Engineer: The target is serine/arginine repetitive matrix protein 1: MDAGFFRGTSAEQDNRFSNKQKKLLKQLKFAECLEKKVDMTKVNLEVIKPWITQRVTEILGFEDDVVIEFIFNQLEEKNPDSKMMQINLTGFLNGKNAREFMRDLWPLLLSAQENIAGIPTRLPGAEEGGDQNRDR

The starting minibinder is: PPPVDFDEHRREIYRRVMELVRRGEYDRALEYIREVEERVEEWEFEPVFSMIEPREYLRKMLEKQREKVEALKRRQ

Co-folded model of the target and the binder:
Amino acid sequence: MDAGFFRGTSAEQDNRFSNKQKKLLKQLKFAECLEKKVDMTKVNLEVIKPWITQRVTEILGFEDDVVIEFIFNQLEEKNPDSKMMQINLTGFLNGKNAREFMRDLWPLLLSAQENIAGIPTRLPGAEEGGDQNRDR
Amino acid sequence: PPPVDFDEHRREIYRRVMELVRRGEYDRALEYIREVEERVEEWEFEPVFSMIEPREYLRKMLEKQREKVEALKRRQ
């Protein structure tokens, strides 16, 4: 009852829509990192947006501005709901891809919020903040 | 009528618009977008997870594509 459940449900779902999200939540798998909260006021989202655009485009095989804009809007919340984001993305990406995308995204956000510049340490092509990095 | 595969159709729509734009055929791209908008209202989609309605998604996608094509056409 994985990704196929989301795409193959019968027409009689109207009577079960109230319970549909609860069943979906129980069947979806969420990476442990999604349990940690992110404070987006500490994150430079503009640095992460190119990565989001590229990653979604790689997953879908085309640049889907509707999906990308949806993700950006969710991340404009101060404390985005990571599990709800994954649920919403399942309809666009399928269950496996949505899970993998969130598993890639959330650590970037967690890393960024702990950096004074708001830039994750793992983002390819990240700008060099230069302030307090004392790398040798 | 057989149900439409939502995911395959949105990919095909995007690909066709992109191809026409790449060839500089902006008026043809706009005509294709309009034709798809009419067909989307008549399509029956296979059931998908209901948090996002396939028809509403496609309307938004086509609107965004039209805006991009019109902007490119005006830059000529």
């Amino acid at each position: 009852m994985d990704a196929g459940f989301f795409r193959g449900t019968s027409a009689e779902q109207d009577n079960r829509f109230s319970n549909k999200q609860k069943k979906l939540l129980k069947q979806l798998k969420f990476a442990e990192c999604l349990e940690k909260k992110v404070d987006m006021t500490k994150v430079n989202l503009e640095v992460i947006k190119p990565w989001i655009t590229q990653r979604v485009t790689e997953i879908l095989g085309f640049e889907d501005d509707v999906v990308i804009e949806f993700i950006f809007n969710q991340l404009e919340e101060k404390n985005p709901d990571s599990k709800m984001m994954q649920i919403n993305l399942t309809g666009f990406l399928n269950g496996k891809n949505a899970r993998e995308f969130m598993r890639d995204l959330w650590p970037l956000l967690l890393s960024a919020q702990e950096n004074i510049a708001g830039i994750p340490t793992r983002l390819p092509g990240a700008e060099e903040g230069g302030d307090q990095n004392r790398d040798r | 009528p057989p149900p439409v595969d939502f995911d395959e159709h949105r990919r095909e729509i995007y690909r066709r618009v992109m191809e026409l734009v790449r060839r500089g055929e902006y008026d043809r791209a706009l005509e294709y977008i309009r034709e798809v908008e009419e067909r989307v209202e008549e399509w029956e989609f296979e059931p998908v997870f209901s948090m996002i309605e396939p028809r509403e998604y496609l309307r938004k996608m086509l609107e965004k594509q039209r805006e991009k094509v019109e902007a490119l056409k005006r830059r000529q």

Analyst: All structures and binding changes here are predicted by computation, not measured.

Engineer: What's the likely effect of R10->F + Y14->V + S50->E + M51->V in the binder?

Analyst: Likely a large loss in binding. In the starting design, R10 on helix 1 forms a salt bridge with target D64, hydrogen-bonds to the target's F92 backbone and lies against its F62 and F92. Phenylalanine cannot make those polar links. The valines also shorten side chains that meet target F62 and E63 from position 14, and I87 and N88 from 51. No reliable complex emerges, so these causes are inferred.

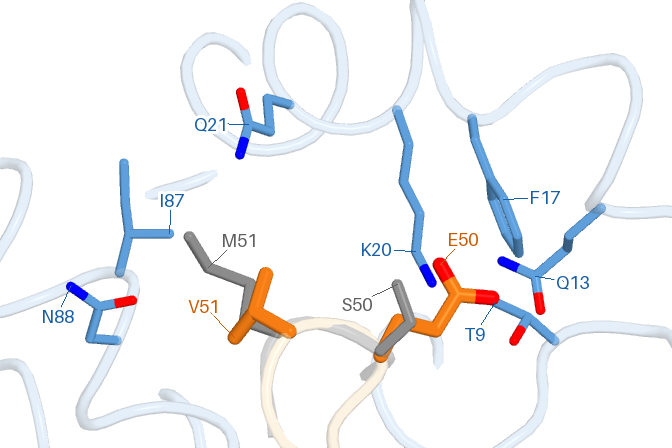
M51->V and S50->E overlaid on the earlier pose, old side chains gray and new ones orange, with target F17, I87 and N88 in blue. The close-ups each come from a single predicted structure, whose polar contacts are dashed; the description keeps to bonds found in a majority of the models.

Engineer: Briefly: I52->V + K68->P and binding?

Analyst: Predicted to impair it. The binder's loop residue I52 rests on target F92, and its K68 on helix 3 pairs with target D65. Proline removes that charge and may distort the helix, though the new placement is too uncertain to tell.

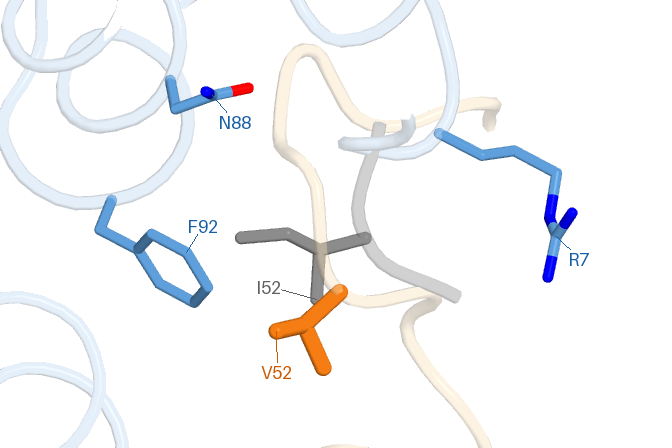
I52->V with target R7, N88 and F92.

Engineer: In what direction, if any, would R11->M + P47->T + V48->I move binding?

Analyst: Downward, by prediction. Methionine keeps binder R11's contact with target F62 but gives up its hydrogen bond to the target's L60 backbone. The binder shifts, and the two loop positions, previously unengaged, only graze target K20 and Q21. No single replacement can be blamed.

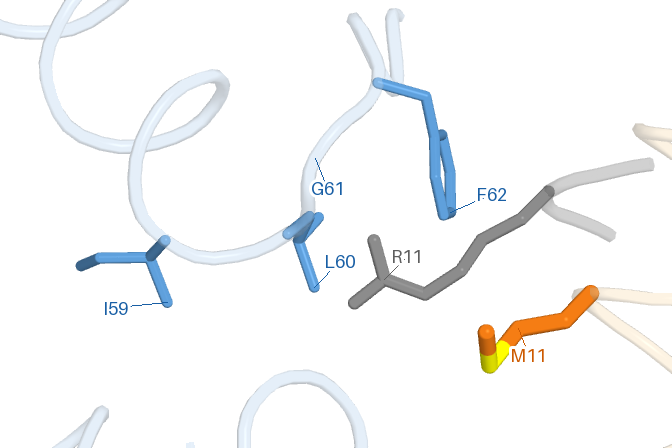
R11->M with target L60 and F62.

Engineer: Is it a worse binder after P47->E + F49->P + K64->R than the best design so far?

Analyst: No, it is predicted to bind about the same, so the starting design remains the base. E47 now meets target K20, and proline takes over F49's contact with target L24. On helix 3, arginine preserves the salt bridge to target E69 but loses lysine's packing against D65 and V66. Binder Y14 gains a hydrogen bond to target D64, so gains may offset losses.

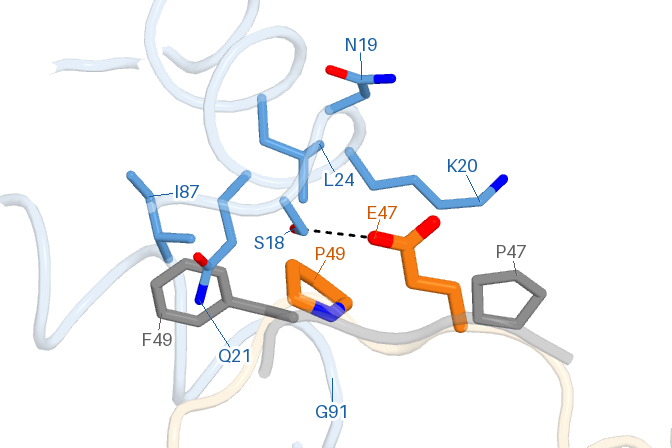
F49->P and P47->E with target K20 and L24, the old binder overlaid on the new pose.

Engineer: In the model, does R10->V + R11->K + F49->H + K68->E tighten or loosen the complex?

Analyst: It loosens the modelled complex greatly, leaving no dependable arrangement. Valine cannot reproduce R10's bonds to target D64 and F92, and E68 would face target D65 with a like charge. The other replacements alter contacts with target L60, F62 and L24. Removing positive charge opposite an acidic stretch is a plausible cause.

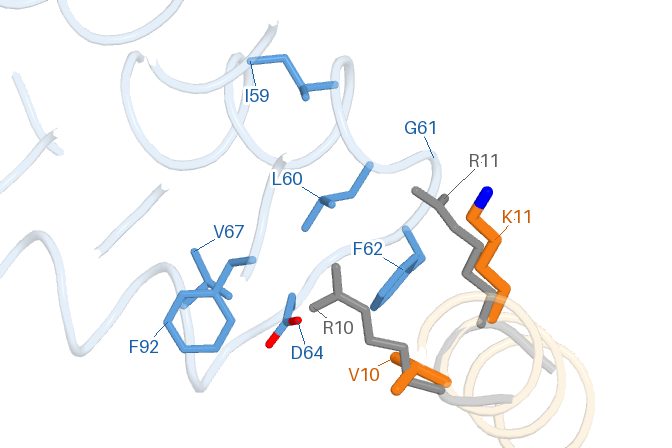
R10->V and R11->K overlaid on the earlier pose, with target L60, F62, D64 and F92.

Engineer: What's the likely effect of M51->F + I52->V?

Analyst: Likely no real change. Loop position 51 trades target I87 and N88 for A11 and F17, while the smaller V52 still reaches target F92. Since valine is tolerated here, K68->P looks the likelier cause of the earlier loss, unless F51 is compensating.

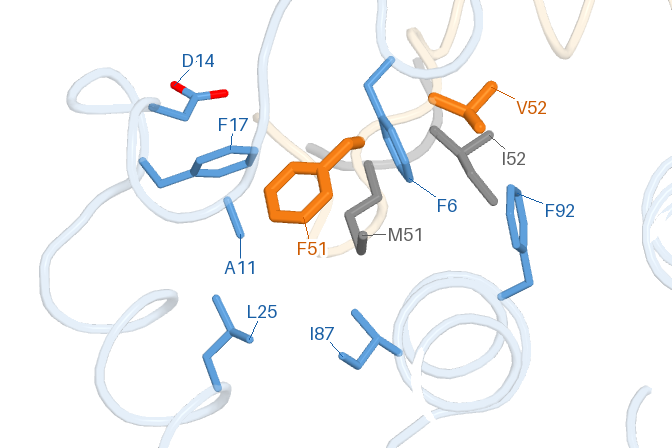
M51->F and I52->V with target A11, F17, I87 and F92.

Engineer: Briefly: V48->F + F49->K + K60->W and binding?

Analyst: Predicted to impair it severely. Binder V48 has no steady partner beforehand, F49 sits against target L24, and K60 on helix 3 touches target V66. The two bulky new rings may not fit, but without a trustworthy pose the cause stays open.

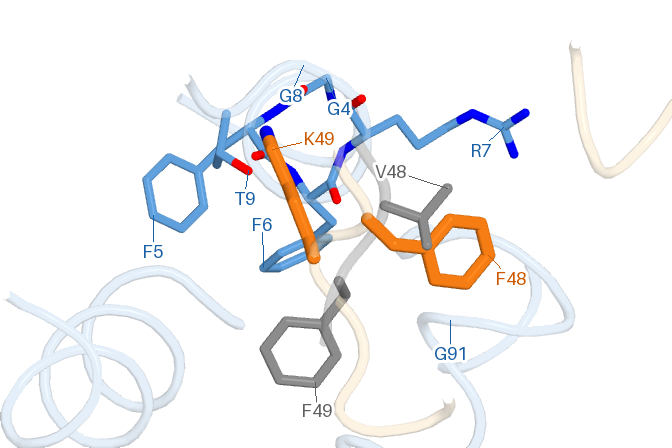
F49->K and V48->F overlaid on the earlier pose, with target F5, F6, R7 and G91.

Engineer: Which way, if any, would R11->K + P47->V move binding?

Analyst: In the prediction, it stays put. The binder shifts, lysine still lies against target F62, and V47 just brushes target K20. The hydrogen bond to target L60 disappears again, this time without a net cost, which suggests it is dispensable.

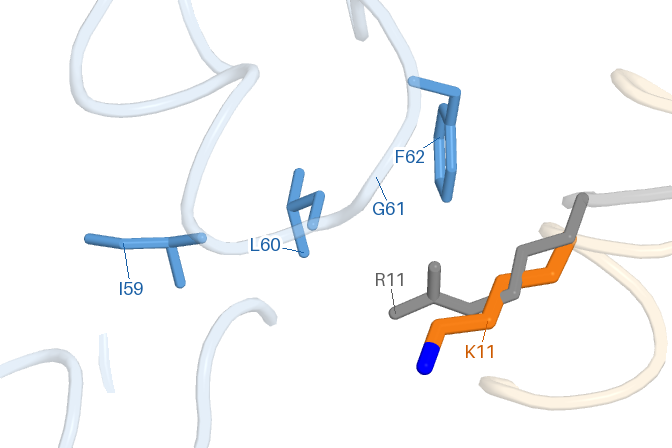
R11->K with target L60, G61 and F62.

Engineer: Is it a worse binder after P47->E + F49->E than the best design so far, still the starting one?

Analyst: No, it is predicted to bind better, and both replacements carry forward. E47 has no steady contact, and E49 only skims target K20, K23 and L24, where phenylalanine leaned on L24. But the binder repositions: its S50 backbone hydrogen-bonds to target K20, and its M51 gains target K20 and Q21. An acidic loop may suit this lysine-rich patch, although neither glutamate forms a salt bridge in this design.

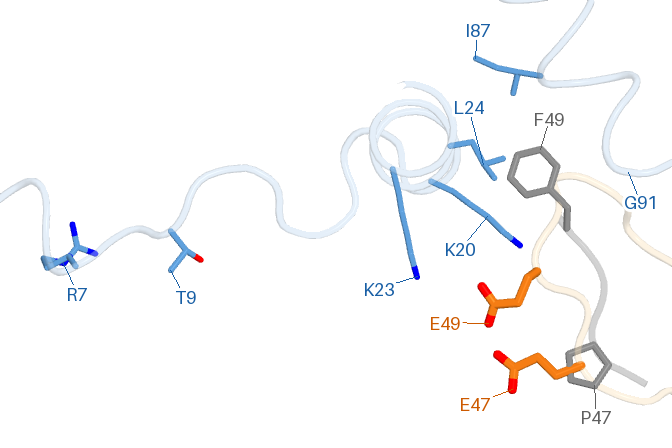
F49->E and P47->E with target K20, K23 and L24.

Engineer: In the model, does adding E35->Q + M51->P + L58->F tighten or loosen the complex?

Analyst: It tightens the modelled complex greatly, giving a new best design so far. Loop position 51 leaves target F17, K20, Q21 and L24 for F70, N88 and F92. As the pose changes, binder F6 gains target F92 and binder E49 meets target K20. The S50 hydrogen bond goes, as do the contacts of binder I52 with target G91 and binder Y57 with target F92. Proline may stiffen the loop in a useful shape. Positions 35 on helix 2 and 58 on helix 3 have no steady target contact before or after, but could contribute indirectly.

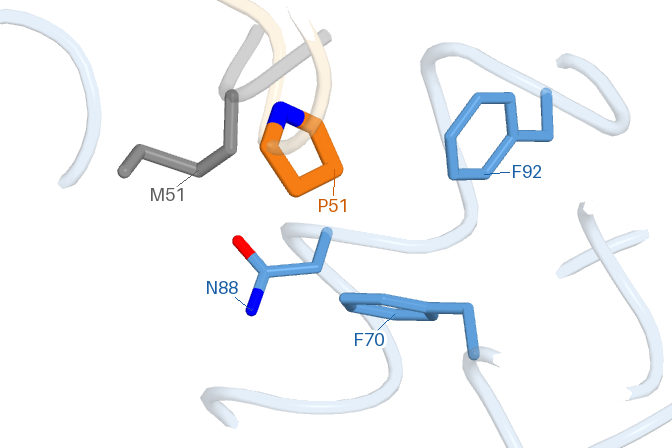
M51->P with target F70, N88 and F92, the old binder overlaid on the new pose.

Engineer: What's the likely effect of R10->A + R11->I + Y57->H + K68->R?

Analyst: Likely a large loss in binding, with no convincing placement. Alanine and isoleucine cannot make the arginines' bonds to target D64, F92 and L60. Histidine may be too short to copy Y57's hydrogen bond from helix 3 to target D64. R68 keeps the charge that pairs with target E63 and D65, so disturbing two partners of D64 seems the likelier problem.

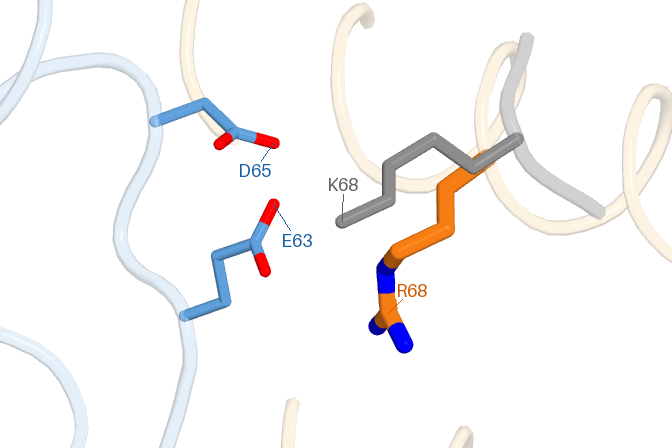
K68->R overlaid on the earlier pose, with target E63 and D65.

Engineer: Briefly: S50->G + I52->F + E53->D + K60->R and binding?

Analyst: Predicted to improve it, and all four are kept. Where I52 met only target F92, the larger ring spans the target's F6, G91 and F92. Position 53, previously free, lies against target F5 with a backbone-to-backbone hydrogen bond. R60 turns a glancing touch on target V66 into packing and adds a salt bridge to E69. Position 50 still makes only faint contact, though glycine may help the loop bend. In the shifted pose, binder V48's backbone bonds to target K20, while binder Y14 loses a bond to the target's E63 backbone. The credit belongs to the group.

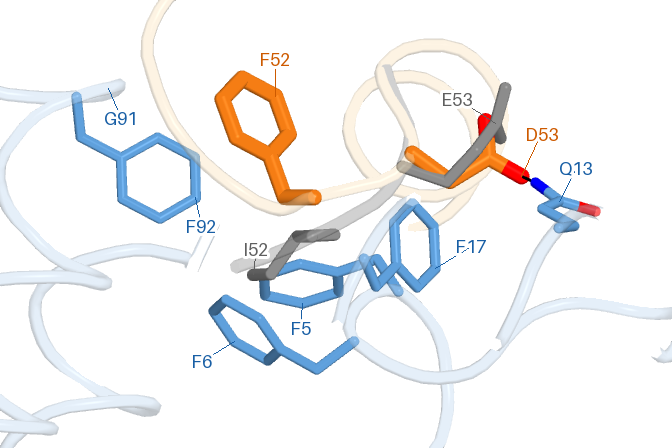
I52->F and E53->D with target F5, F6, G91 and F92, the old binder overlaid on the new pose.

Engineer: In what direction, if any, would R11->Y + E47->K + G50->D + D53->K move binding?

Analyst: Sharply downward, by prediction. In the best design so far, E47 forms a salt bridge with target K20. Lysine removes that and may be repelled. K53 lets go of target F5, D50 finds no partner, and the binder's V48 and E49 lose target K20 and T90. Y11 retains target F62 but not the L60 bond. Much of the loop disengages, plausibly because of the charge reversals or the loss of glycine's flexibility.

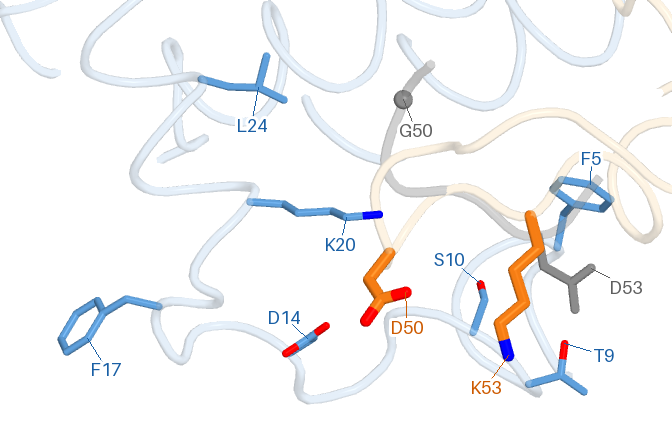
D53->K and G50->D with target F5, K20 and L24.

Engineer: Is it a worse binder after V48->F + E49->V + D53->E than the best design so far?

Analyst: No, it is expected to bind about the same, and these are not kept. The pose shifts: F48 exchanges the bond to target K20 for packing against G91 and F92. V49 leaves target T90 for L24 and I87, with a backbone bond to G91. E53 loses target F5. The new hydrophobic contacts seem to balance the losses, so a ring at 48 can fit in this setting.

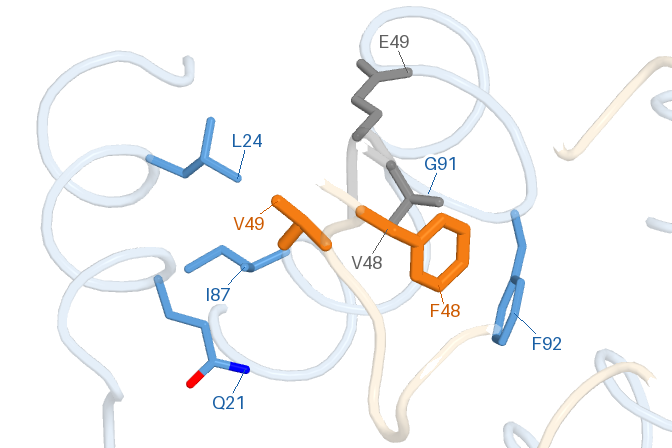
E49->V and V48->F with target L24, I87, G91 and F92, the old binder overlaid on the new pose.

Engineer: In the model, does F52->H + Y57->F + K64->E tighten or loosen the complex?

Analyst: It loosens the modelled complex greatly, and no clear pose remains. Histidine is more polar than the ring nestled against target F6, G91 and F92. F57 lacks the hydroxyl that bonds to target D64. E64 replaces a salt bridge to target E69 with probable repulsion. Any of these could hurt.

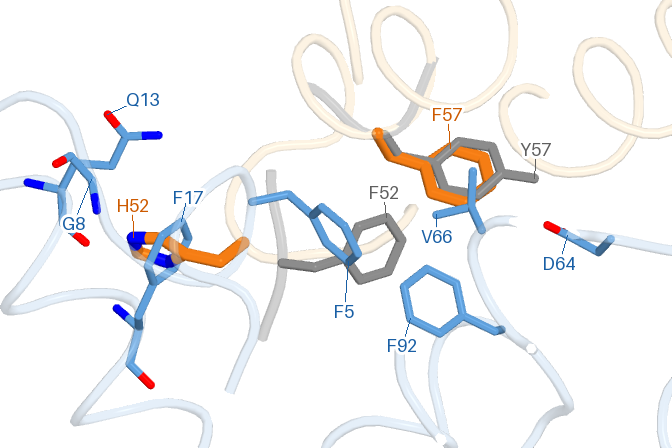
F52->H and Y57->F overlaid on the earlier pose, with target F5, D64, V66 and F92.

Engineer: What's the likely effect of the binder replacements F6->I + R10->N + R11->M + D53->G?

Analyst: Likely a large loss in binding. The binder cannot be placed reliably. Isoleucine removes a ring from beside target F92, methionine cannot keep the bond to target L60, and glycine may slacken the loop at target F5. Asparagine is too short and uncharged to stand in for R10 at target D64. Every design replacing R10 fares far worse, though none changes it alone.

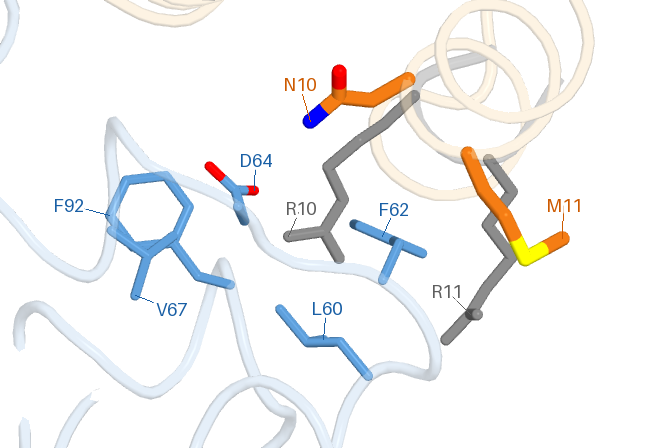
R10->N and R11->M overlaid on the earlier pose, with target L60, F62, D64 and F92.

Engineer: Briefly: E47->W + R60->F + K64->I and binding?

Analyst: Predicted to impair it severely. W47 loses the salt bridge to target K20. F60 and I64 still touch target V66, but neither can pair with the charge of target E69. Binder K68 also loses target E63, and new hydrogen bonds from binder Y14 to target D64 and D65 do not make up the difference. Hydrophobic packing appears a poor substitute for these charge pairs.

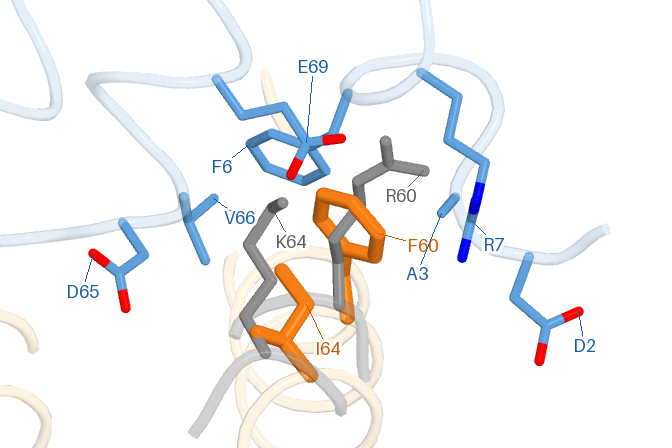
K64->I and R60->F with target D65, V66 and E69.

Engineer: Which design is best overall?

Analyst: The one carrying E35->Q + P47->E + F49->E + S50->G + M51->P + I52->F + E53->D + L58->F + K60->R. It is predicted to bind far better than the start, with a confidently modelled interface. Its sequence is: PPPVDFDEHRREIYRRVMELVRRGEYDRALEYIRQVEERVEEWEFEEVEGPFDPREYFRRMLEKQREKVEALKRRQ

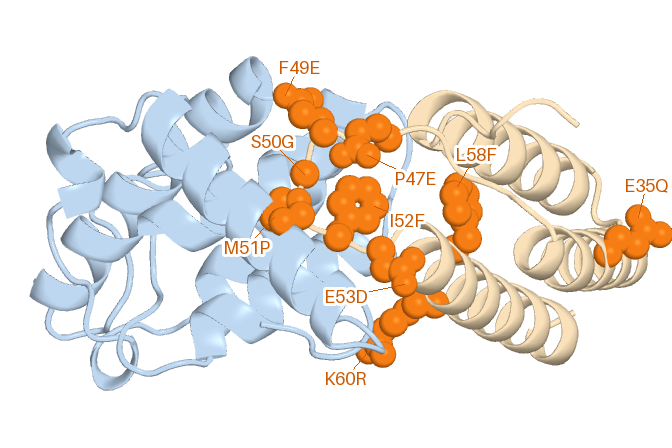
The whole final complex, target pale blue and binder pale orange, with side chains that differ from the start as orange spheres.

Engineer: What does this target want from a binder?

Analyst: The predictions favor long, positive side chains facing its acidic stretch: binder R10 at target D64, binder R60 and K64 at target E69, and binder K68 at target E63 and D65. They favor aromatic rings alongside, with binder Y14 on target F62, the binder's F6 and F52 on target F92, and binder Y57 covering target V66 while bonding to D64. Position 11 appears to accept lysine as well as arginine.

In the binder's loop, they favor acidic residues at 47 and 49 near target K20, glycine and proline at 50 and 51, and aspartate at 53 against target F5, although a more hydrophobic version of the loop does about as well. They argue against replacing R10, removing the Y57 hydroxyl, making the loop's acidic positions positive, or swapping helix 3's positive contacts for acidic or hydrophobic residues. Each of those warnings is inferred from replacements made in groups.